# Mutating a minibinder against a Burkholderiaceae Nudix hydrolase

Target, a Nudix hydrolase domain-containing protein from Burkholderiaceae: MKWPSSFSGSKIALFWRREILAYRRDDKPTIPFPGLWDLPEGGREGDETPEECVFREVFEEFGICLSPDRIYWSKLYSATSPNGQPQCFFAGWLTDADVAAIRFGDEGQTWAFMDVDAYLRHPEAIKALQHRVAEFLESHAARLTE

Starting minibinder: MRRRLTPEERARRKRRFERIVRRLPRALREGHIRSPRTIIRFFLMFIRAYAGDDPELRAELVRLFLEAFRRR

The predicted pose of the binder on its target:
């Protein structure tokens, strides 16, 4: 399916071995999902495609130039608000070389690799994202053994 | 007919571009980027994100990109 002409941003499940890269949201009452585990994301800039958006965000946050062949799955998810635009969701695997090259940006985010089963069961992770990750893994679980 | 960015939006795009592009020389020195094609791919992506249809901003961002590599 082709991407829509308008989208709000891109989010990505990035795996390494049997782990998923996640971050802890700020625990502030003024933001949604305060203190919960979230996945790498960023808003659309300019006229970029969803893929360009996600590769730019991965570089901004982790300092790596992610190869397109790291991406195994993508899906469009509806906006949660009446006036919101849909969000593009990607999933893929990092290599050991990618992980060794990570240099975190200046954003002050707390990033961690978490065992994927622990993430899926985590009581303080965003539920909708756990469901998206589970959906991806229903058809790609073999990659967890690589 | 051209789209015009507000002064605030131009400044925001320029600041974001400067922050992101200055990290490319480090990635090259540390061996993460092994091909000029990768640098070009990311440069074109950054230009699409931050310059859009504004030819004056595009020219300015190209200059900032080249300067980032001079300061390796």
């Amino acid at each position: 399916m082709k991407w829509p002409s308008s989208f709000s941003g891109s989010k990505i499940a990035l795996f390494w071995r049997r782990e998923i890269l996640a971050y802890r949201r700020d625990d502030k009452p003024t933001i949604p999902f305060p203190g919960l585990w979230d996945l790498p994301e960023g808003g659309r800039e300019g006229d970029e495609t969803p893929e360009e958006c996600v590769f730019r965000e991965v570089f901004e946050e982790f300092g790596i130039c992610l190869s397109p062949d790291r991406i195994y799955w993508s899906k469009l998810y509806s906006a949660t608000s009446p006036n919101g635009q849909p969000q593009c969701f990607f999933a893929g695997w990092l290599t050991d070389a990618d992980v060794a090259a990570i240099r975190f940006g200046d954003e002050g985010q707390t990033w961690a690799f978490m065992d994927v089963d622990a993430y899926l069961r985590h009581p303080e992770a965003i539920k909708a994202l756990q469901h998206r990750v589970a959906e991806f893994l229903e058809s790609h679980a073999a990659r967890l053994t690589e | 007919m051209r789209r015009r960015l507000t002064p605030e939006e131009r400044a925001r795009r320029k600041r974001r571009f400067e922050r992101i592009v200055r990290r490319l020389p480090r990635a090259l020195r540390e061996g993460h980027i092994r091909s000029p094609r990768t640098i070009i791919r990311f440069f074109l992506m950054f230009i699409r994100a931050y310059a859009g249809d504004d030819p004056e901003l595009r020219a300015e961002l190209v200059r900032l990109f080249l300067e980032a590599f001079r300061r390796r």

All structures and mutation effects here come from computer predictions, not measurements.

## Arg23 to Phe

What happens when Arg23, in the binder's first helix, becomes Phe?

Prediction: Predicted affinity falls sharply. Arg23 lies against target Phe59 and hydrogen-bonds to the backbone of Phe59, Glu60 and Arg103. Phe keeps the packing but cannot donate those bonds, which probably explains the loss. The starting design remains the baseline.

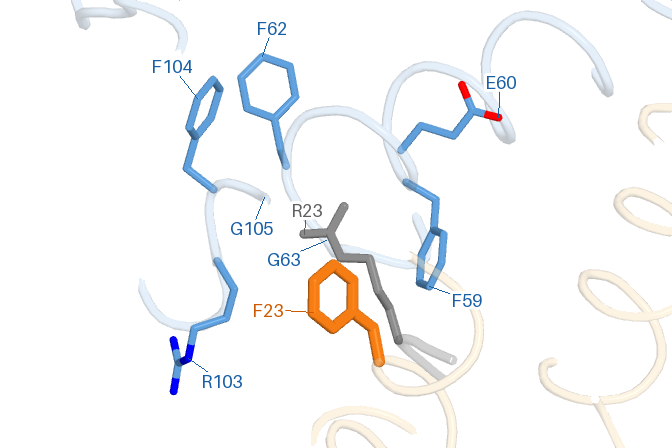
Arg23 (old side chain, gray) to Phe (new, orange), with target residues in blue, including Phe59, Glu60 and Arg103. These views use one predicted model apiece and draw its polar contacts as dashes; a bond that most other predictions lack is treated as absent in the text.

## Tyr50 to Gln

How does Gln fare in place of Tyr50, in the binder's second helix?

Prediction: The mutant is a much poorer predicted binder. Tyr50 packs against target Glu45 and Arg56 and hydrogen-bonds to Glu60, whereas Gln only grazes Glu45, Gly46 and Glu48. Neighboring contacts rearrange too, suggesting that the ring helps seat the binder.

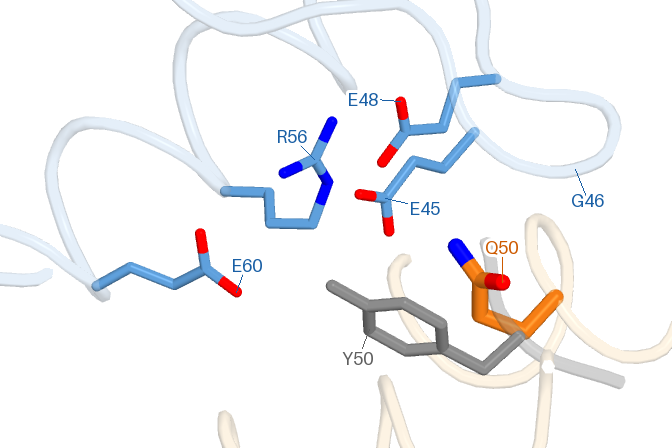
Tyr50 to Gln, with target Glu45, Arg56 and Glu60.

## Tyr50 to Glu

And with Glu at binder position 50?

Prediction: Predicted affinity drops steeply, and no reliable binding pose emerges. Like Gln, Glu lacks the ring, and its charge may also repel target Glu45 and Glu60.

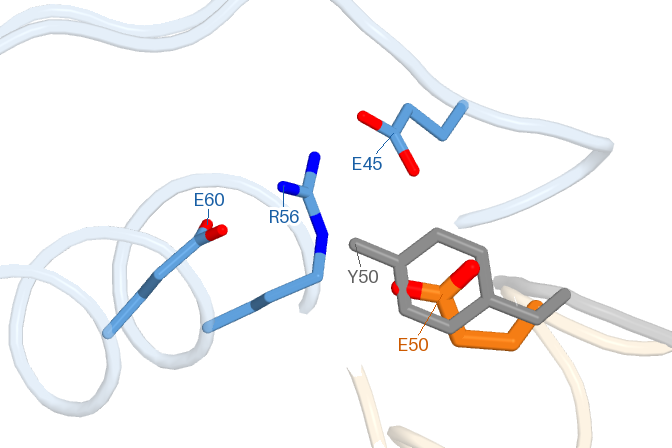
Tyr50 to Glu, with target Glu45, Arg56 and Glu60.

## Arg26 to Glu

What does reversing the charge at position 26 of the binder's first helix do?

Prediction: Predicted affinity rises, and this mutant becomes the baseline. Neither residue touches the target consistently, so contacts do not explain the gain. Glu may ease repulsion within this arginine-rich helix.

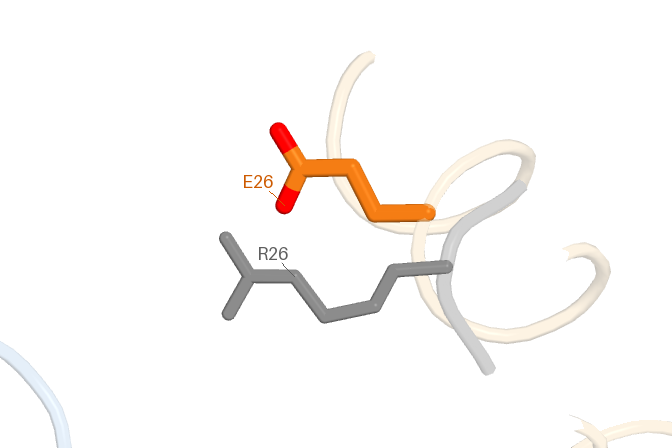
Arg26 to Glu, with no target residue near enough to draw.

## Phe42 to Met and Arg48 to His

What follows from these two mutations in the binder's second helix?

Prediction: The pair makes a far poorer predicted binder. Phe42 touches target Phe55, Phe59 and Cys65, but Met loses Phe55. His48 offers a hydrogen bond to target Glu52 where Arg made a salt bridge, and the backbone bond to Asp47 disappears. Either mutation could be responsible.

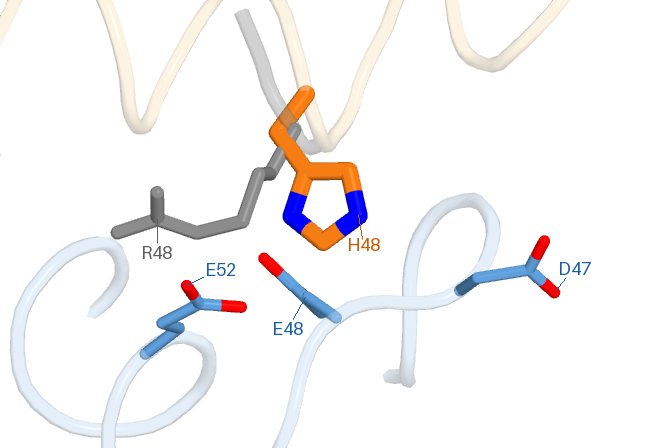
Arg48 to His, with target Asp47, Glu48 and Glu52.

## Phe46 to Ala

How does the binder respond to Ala at position 46 of its second helix?

Prediction: There is a large fall in predicted affinity, and the binder's placement becomes uncertain. Phe46 rests on target Arg56 and Phe59. Ala's methyl group is presumably too small to fill that space.

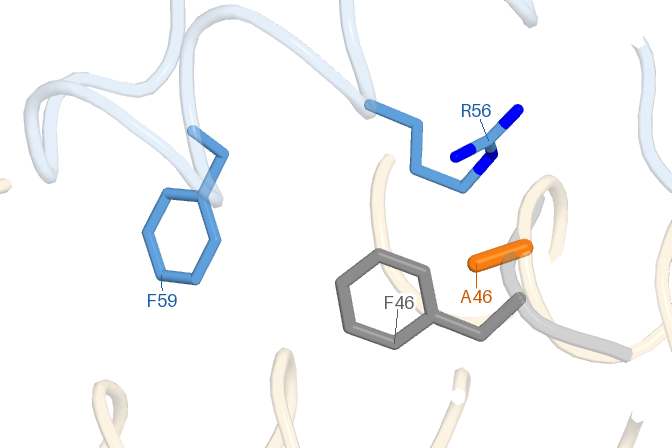
Phe46 to Ala, with target Arg56 and Phe59.

## Ala27 to Arg and Met45 to Ile

What comes of this pair, one mutation in each binder helix?

Prediction: The mutant is a better predicted binder, and both mutations enter the baseline. Ala27 has no lasting contact, but Arg reaches target Phe59 and Arg103 and hydrogen-bonds to the backbone of Gly63 and Ala101, despite sharing Arg103's charge. The binder's loop residue His32 also gains contacts with target Ile64 and Cys65. Ile45 covers target Glu52, Phe55 and Arg56 just as Met does. The new contacts point toward Arg27, but the pairing leaves the credit unassigned.

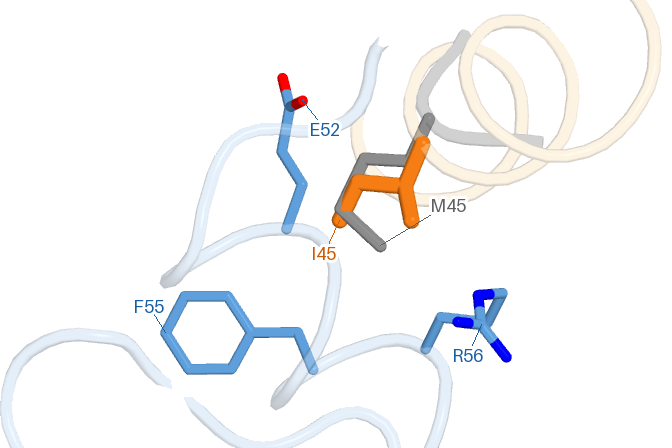
Met45 to Ile, with target Glu52, Phe55 and Arg56.

## Glu30 to Gln

What if Glu30, in the binder's first helix, becomes neutral Gln?

Prediction: Predicted affinity falls a long way. In the baseline Glu30 only brushes target Arg103, and Gln brushes Arg103 and Ala101, so contacts explain little. The negative charge may offset the closeness of binder Arg27 to target Arg103.

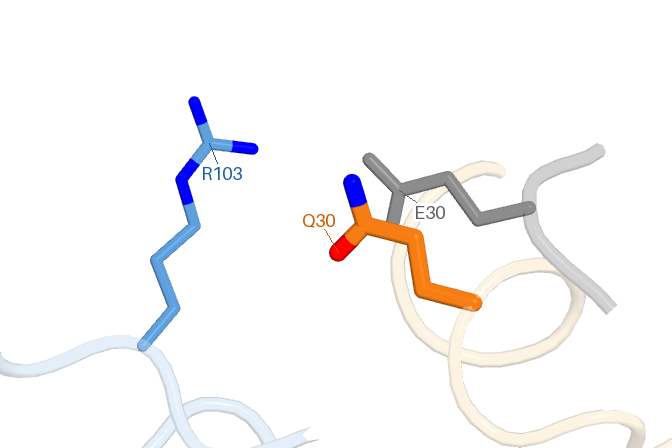
Glu30 to Gln, with target Arg103.

## Ile20 to Leu

How does Leu compare with its isomer Ile at position 20 of the binder's first helix?

Prediction: Leu gives the better predicted binder and is carried forward. It keeps Ile's packing against target Phe59 and Glu60 and adds Arg56, perhaps because it branches farther from the backbone. The gain comes even though binder Tyr50 loses its hydrogen bond to target Glu60.

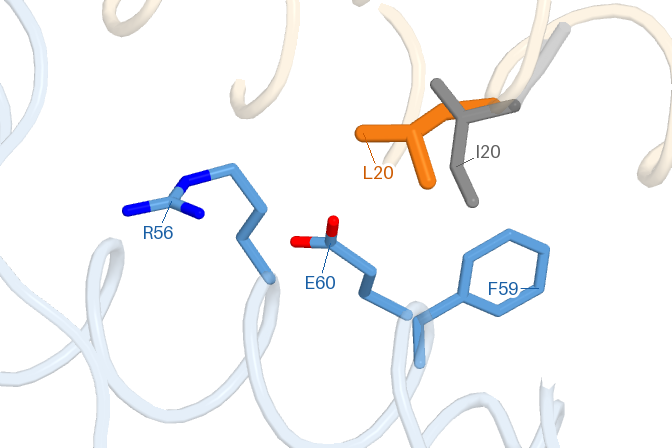
Ile20 to Leu, with target Arg56, Phe59 and Glu60.

## Arg27 to Gln

What does Gln do at binder position 27?

Prediction: Predicted affinity falls. The shorter Gln still bonds to the backbone of target Gly63, but gives up the Ala101 bond and the packing on Phe59 and Arg103. Binder His32 also lets go of target Ile64 and Cys65.

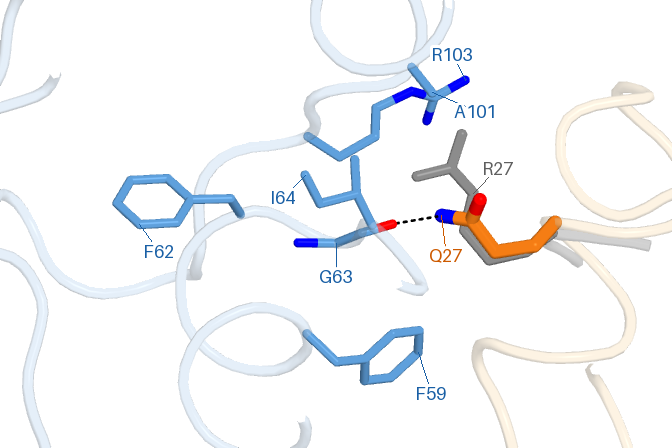
Arg27 to Gln, with target Phe59, Gly63, Ala101 and Arg103.

## Arg23 to Phe and Arg27 to Met

What if both of these binder arginines become hydrophobic?

Prediction: The result is a much poorer predicted binder. Both new side chains touch target Phe59, but their positions' hydrogen bonds to the target backbone vanish. Packing alone seems not to be enough here.

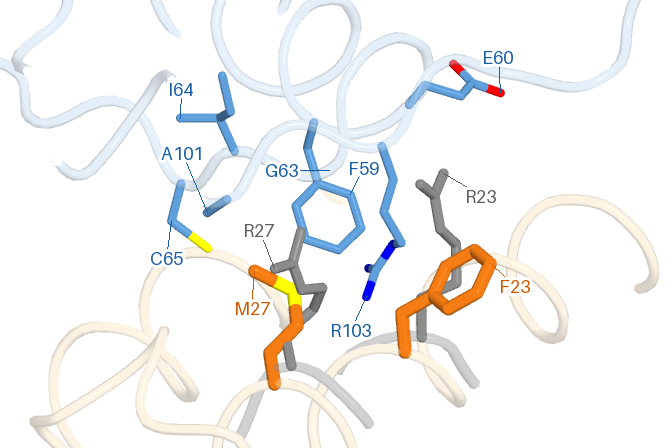
Arg23 to Phe and Arg27 to Met, with target Phe59, Glu60, Gly63, Ala101 and Arg103.

## Arg27 to Ile and Phe46 to Ile

How does the binder fare with Ile at both positions?

Prediction: Predicted affinity plunges, leaving no dependable pose. Ile27 cannot make Arg's bonds to target Gly63 and Ala101, and Ile46 lacks the ring that lies on target Arg56 and Phe59. Their separate effects are unresolved.

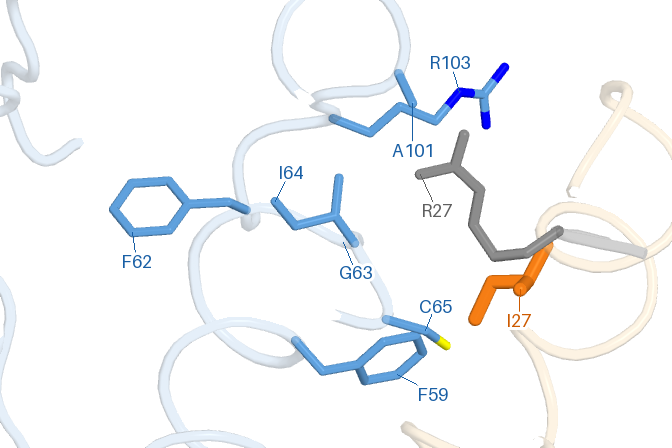
Arg27 to Ile, overlaid on the baseline's pose, with target Phe59, Gly63, Ala101 and Arg103.

## Arg27 to Met

What does Met at binder position 27 do alone?

Prediction: This mutant is a far poorer predicted binder, and the model cannot place it with confidence. Met is long and flexible like Arg, but has no side-chain donor for the target backbone. Gln keeps one such bond and costs less, which suggests that hydrogen bonding matters here.

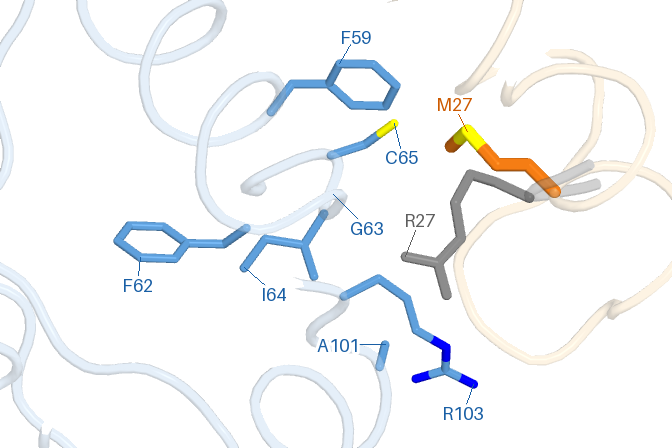
Arg27 to Met, with target Phe59, Gly63, Ala101 and Arg103.

## Phe42 to Trp

What is the effect of a larger ring at binder position 42?

Prediction: Predicted affinity is about unchanged, and the baseline keeps Phe. Trp retains target Phe55, Phe59 and Cys65 and adds Leu66, while binder Arg41 loses its hydrogen bond to Leu66's backbone. The two changes may cancel.

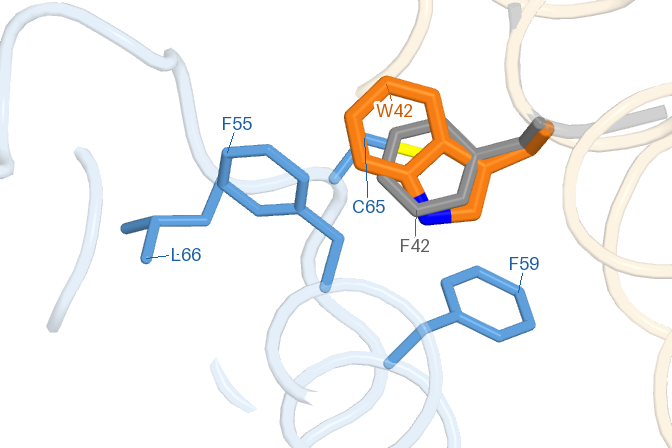
Phe42 to Trp, with target Phe55, Phe59, Cys65 and Leu66.

## Ile45 to Leu and Arg48 to Gln

What happens when these neighbors on the binder's second helix change together?

Prediction: Predicted affinity falls greatly, and no trustworthy pose is found. Gln cannot reproduce Arg48's salt bridge with target Glu52, and Leu may fit differently against Glu52, Phe55 and Arg56. Since both Met and Ile serve at position 45, the lost charge is the likelier cause, though it is not tested alone.

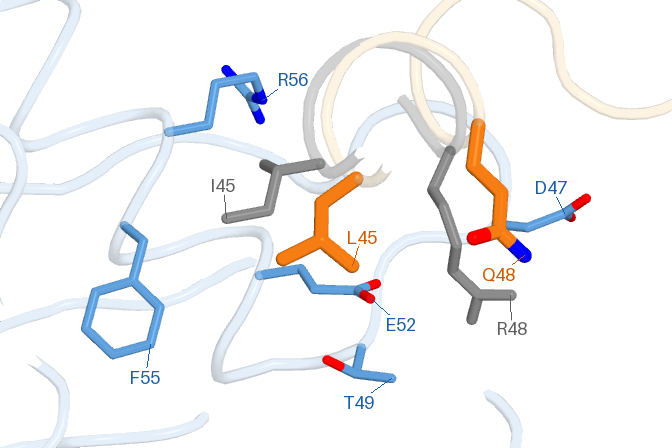
Ile45 to Leu and Arg48 to Gln, overlaid on the baseline's pose, with target Asp47, Glu52, Phe55 and Arg56.

## Arg13 to Pro and Phe46 to Tyr

How do these two binder mutations play out?

Prediction: Together they give a much poorer predicted binder with no settled pose. Arg13 makes no regular target contact, but Pro could disrupt the first helix. Tyr46 adds a hydroxyl where Phe packs against target Arg56 and Phe59. Either could do the damage.

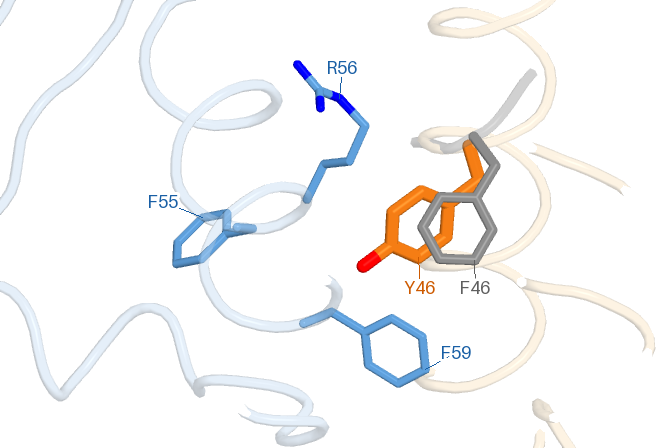
Phe46 to Tyr, overlaid on the baseline's pose, with target Phe55, Arg56 and Phe59.

## The final design

The best design carries Ile20 to Leu, Arg26 to Glu, Ala27 to Arg and Met45 to Ile. It is a far better predicted binder than the start, with a confidently modelled interface.

Final sequence: MRRRLTPEERARRKRRFERLVRRLPERLREGHIRSPRTIIRFFLIFIRAYAGDDPELRAELVRLFLEAFRRR

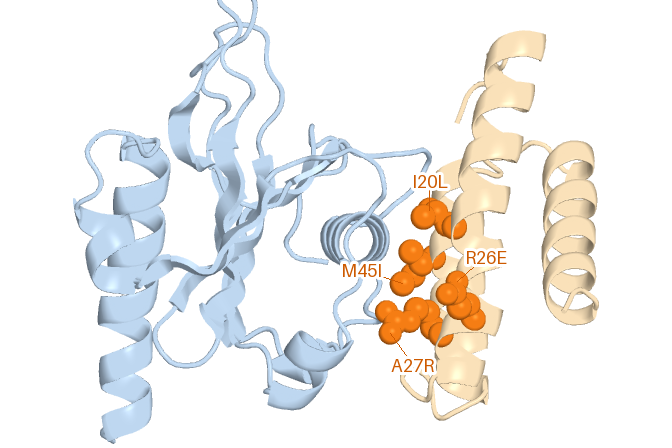
The final complex, with the target in pale blue, the binder in pale orange and the mutated side chains as orange spheres.

## What this target wants from a binder

The predictions favor hydrophobic packing on the target helix bearing Phe55, Arg56 and Phe59, supplied by binder Leu20, Leu24, Phe42, Ile45 and Phe46. Position 42 accepts Phe or Trp, while every mutant that replaces Phe46 fares badly. Binder Tyr50, lying against target Glu45 and Arg56, is strongly preferred to Gln or Glu, probably for its ring.

Around this core, the predictions favor long hydrogen-bond donors. Binder Arg23 and Arg27 reach the target backbone at Phe59, Glu60, Gly63 and Ala101. Binder Arg48 pairs with target Glu52, although its value is tested only in double mutants. Glu is preferred at binder positions 26 and 30 despite little direct contact.

The changes to avoid, on these predictions, are hydrophobic replacements for Arg23 or Arg27, loss of the rings at 46 and 50, and neutralizing Glu30.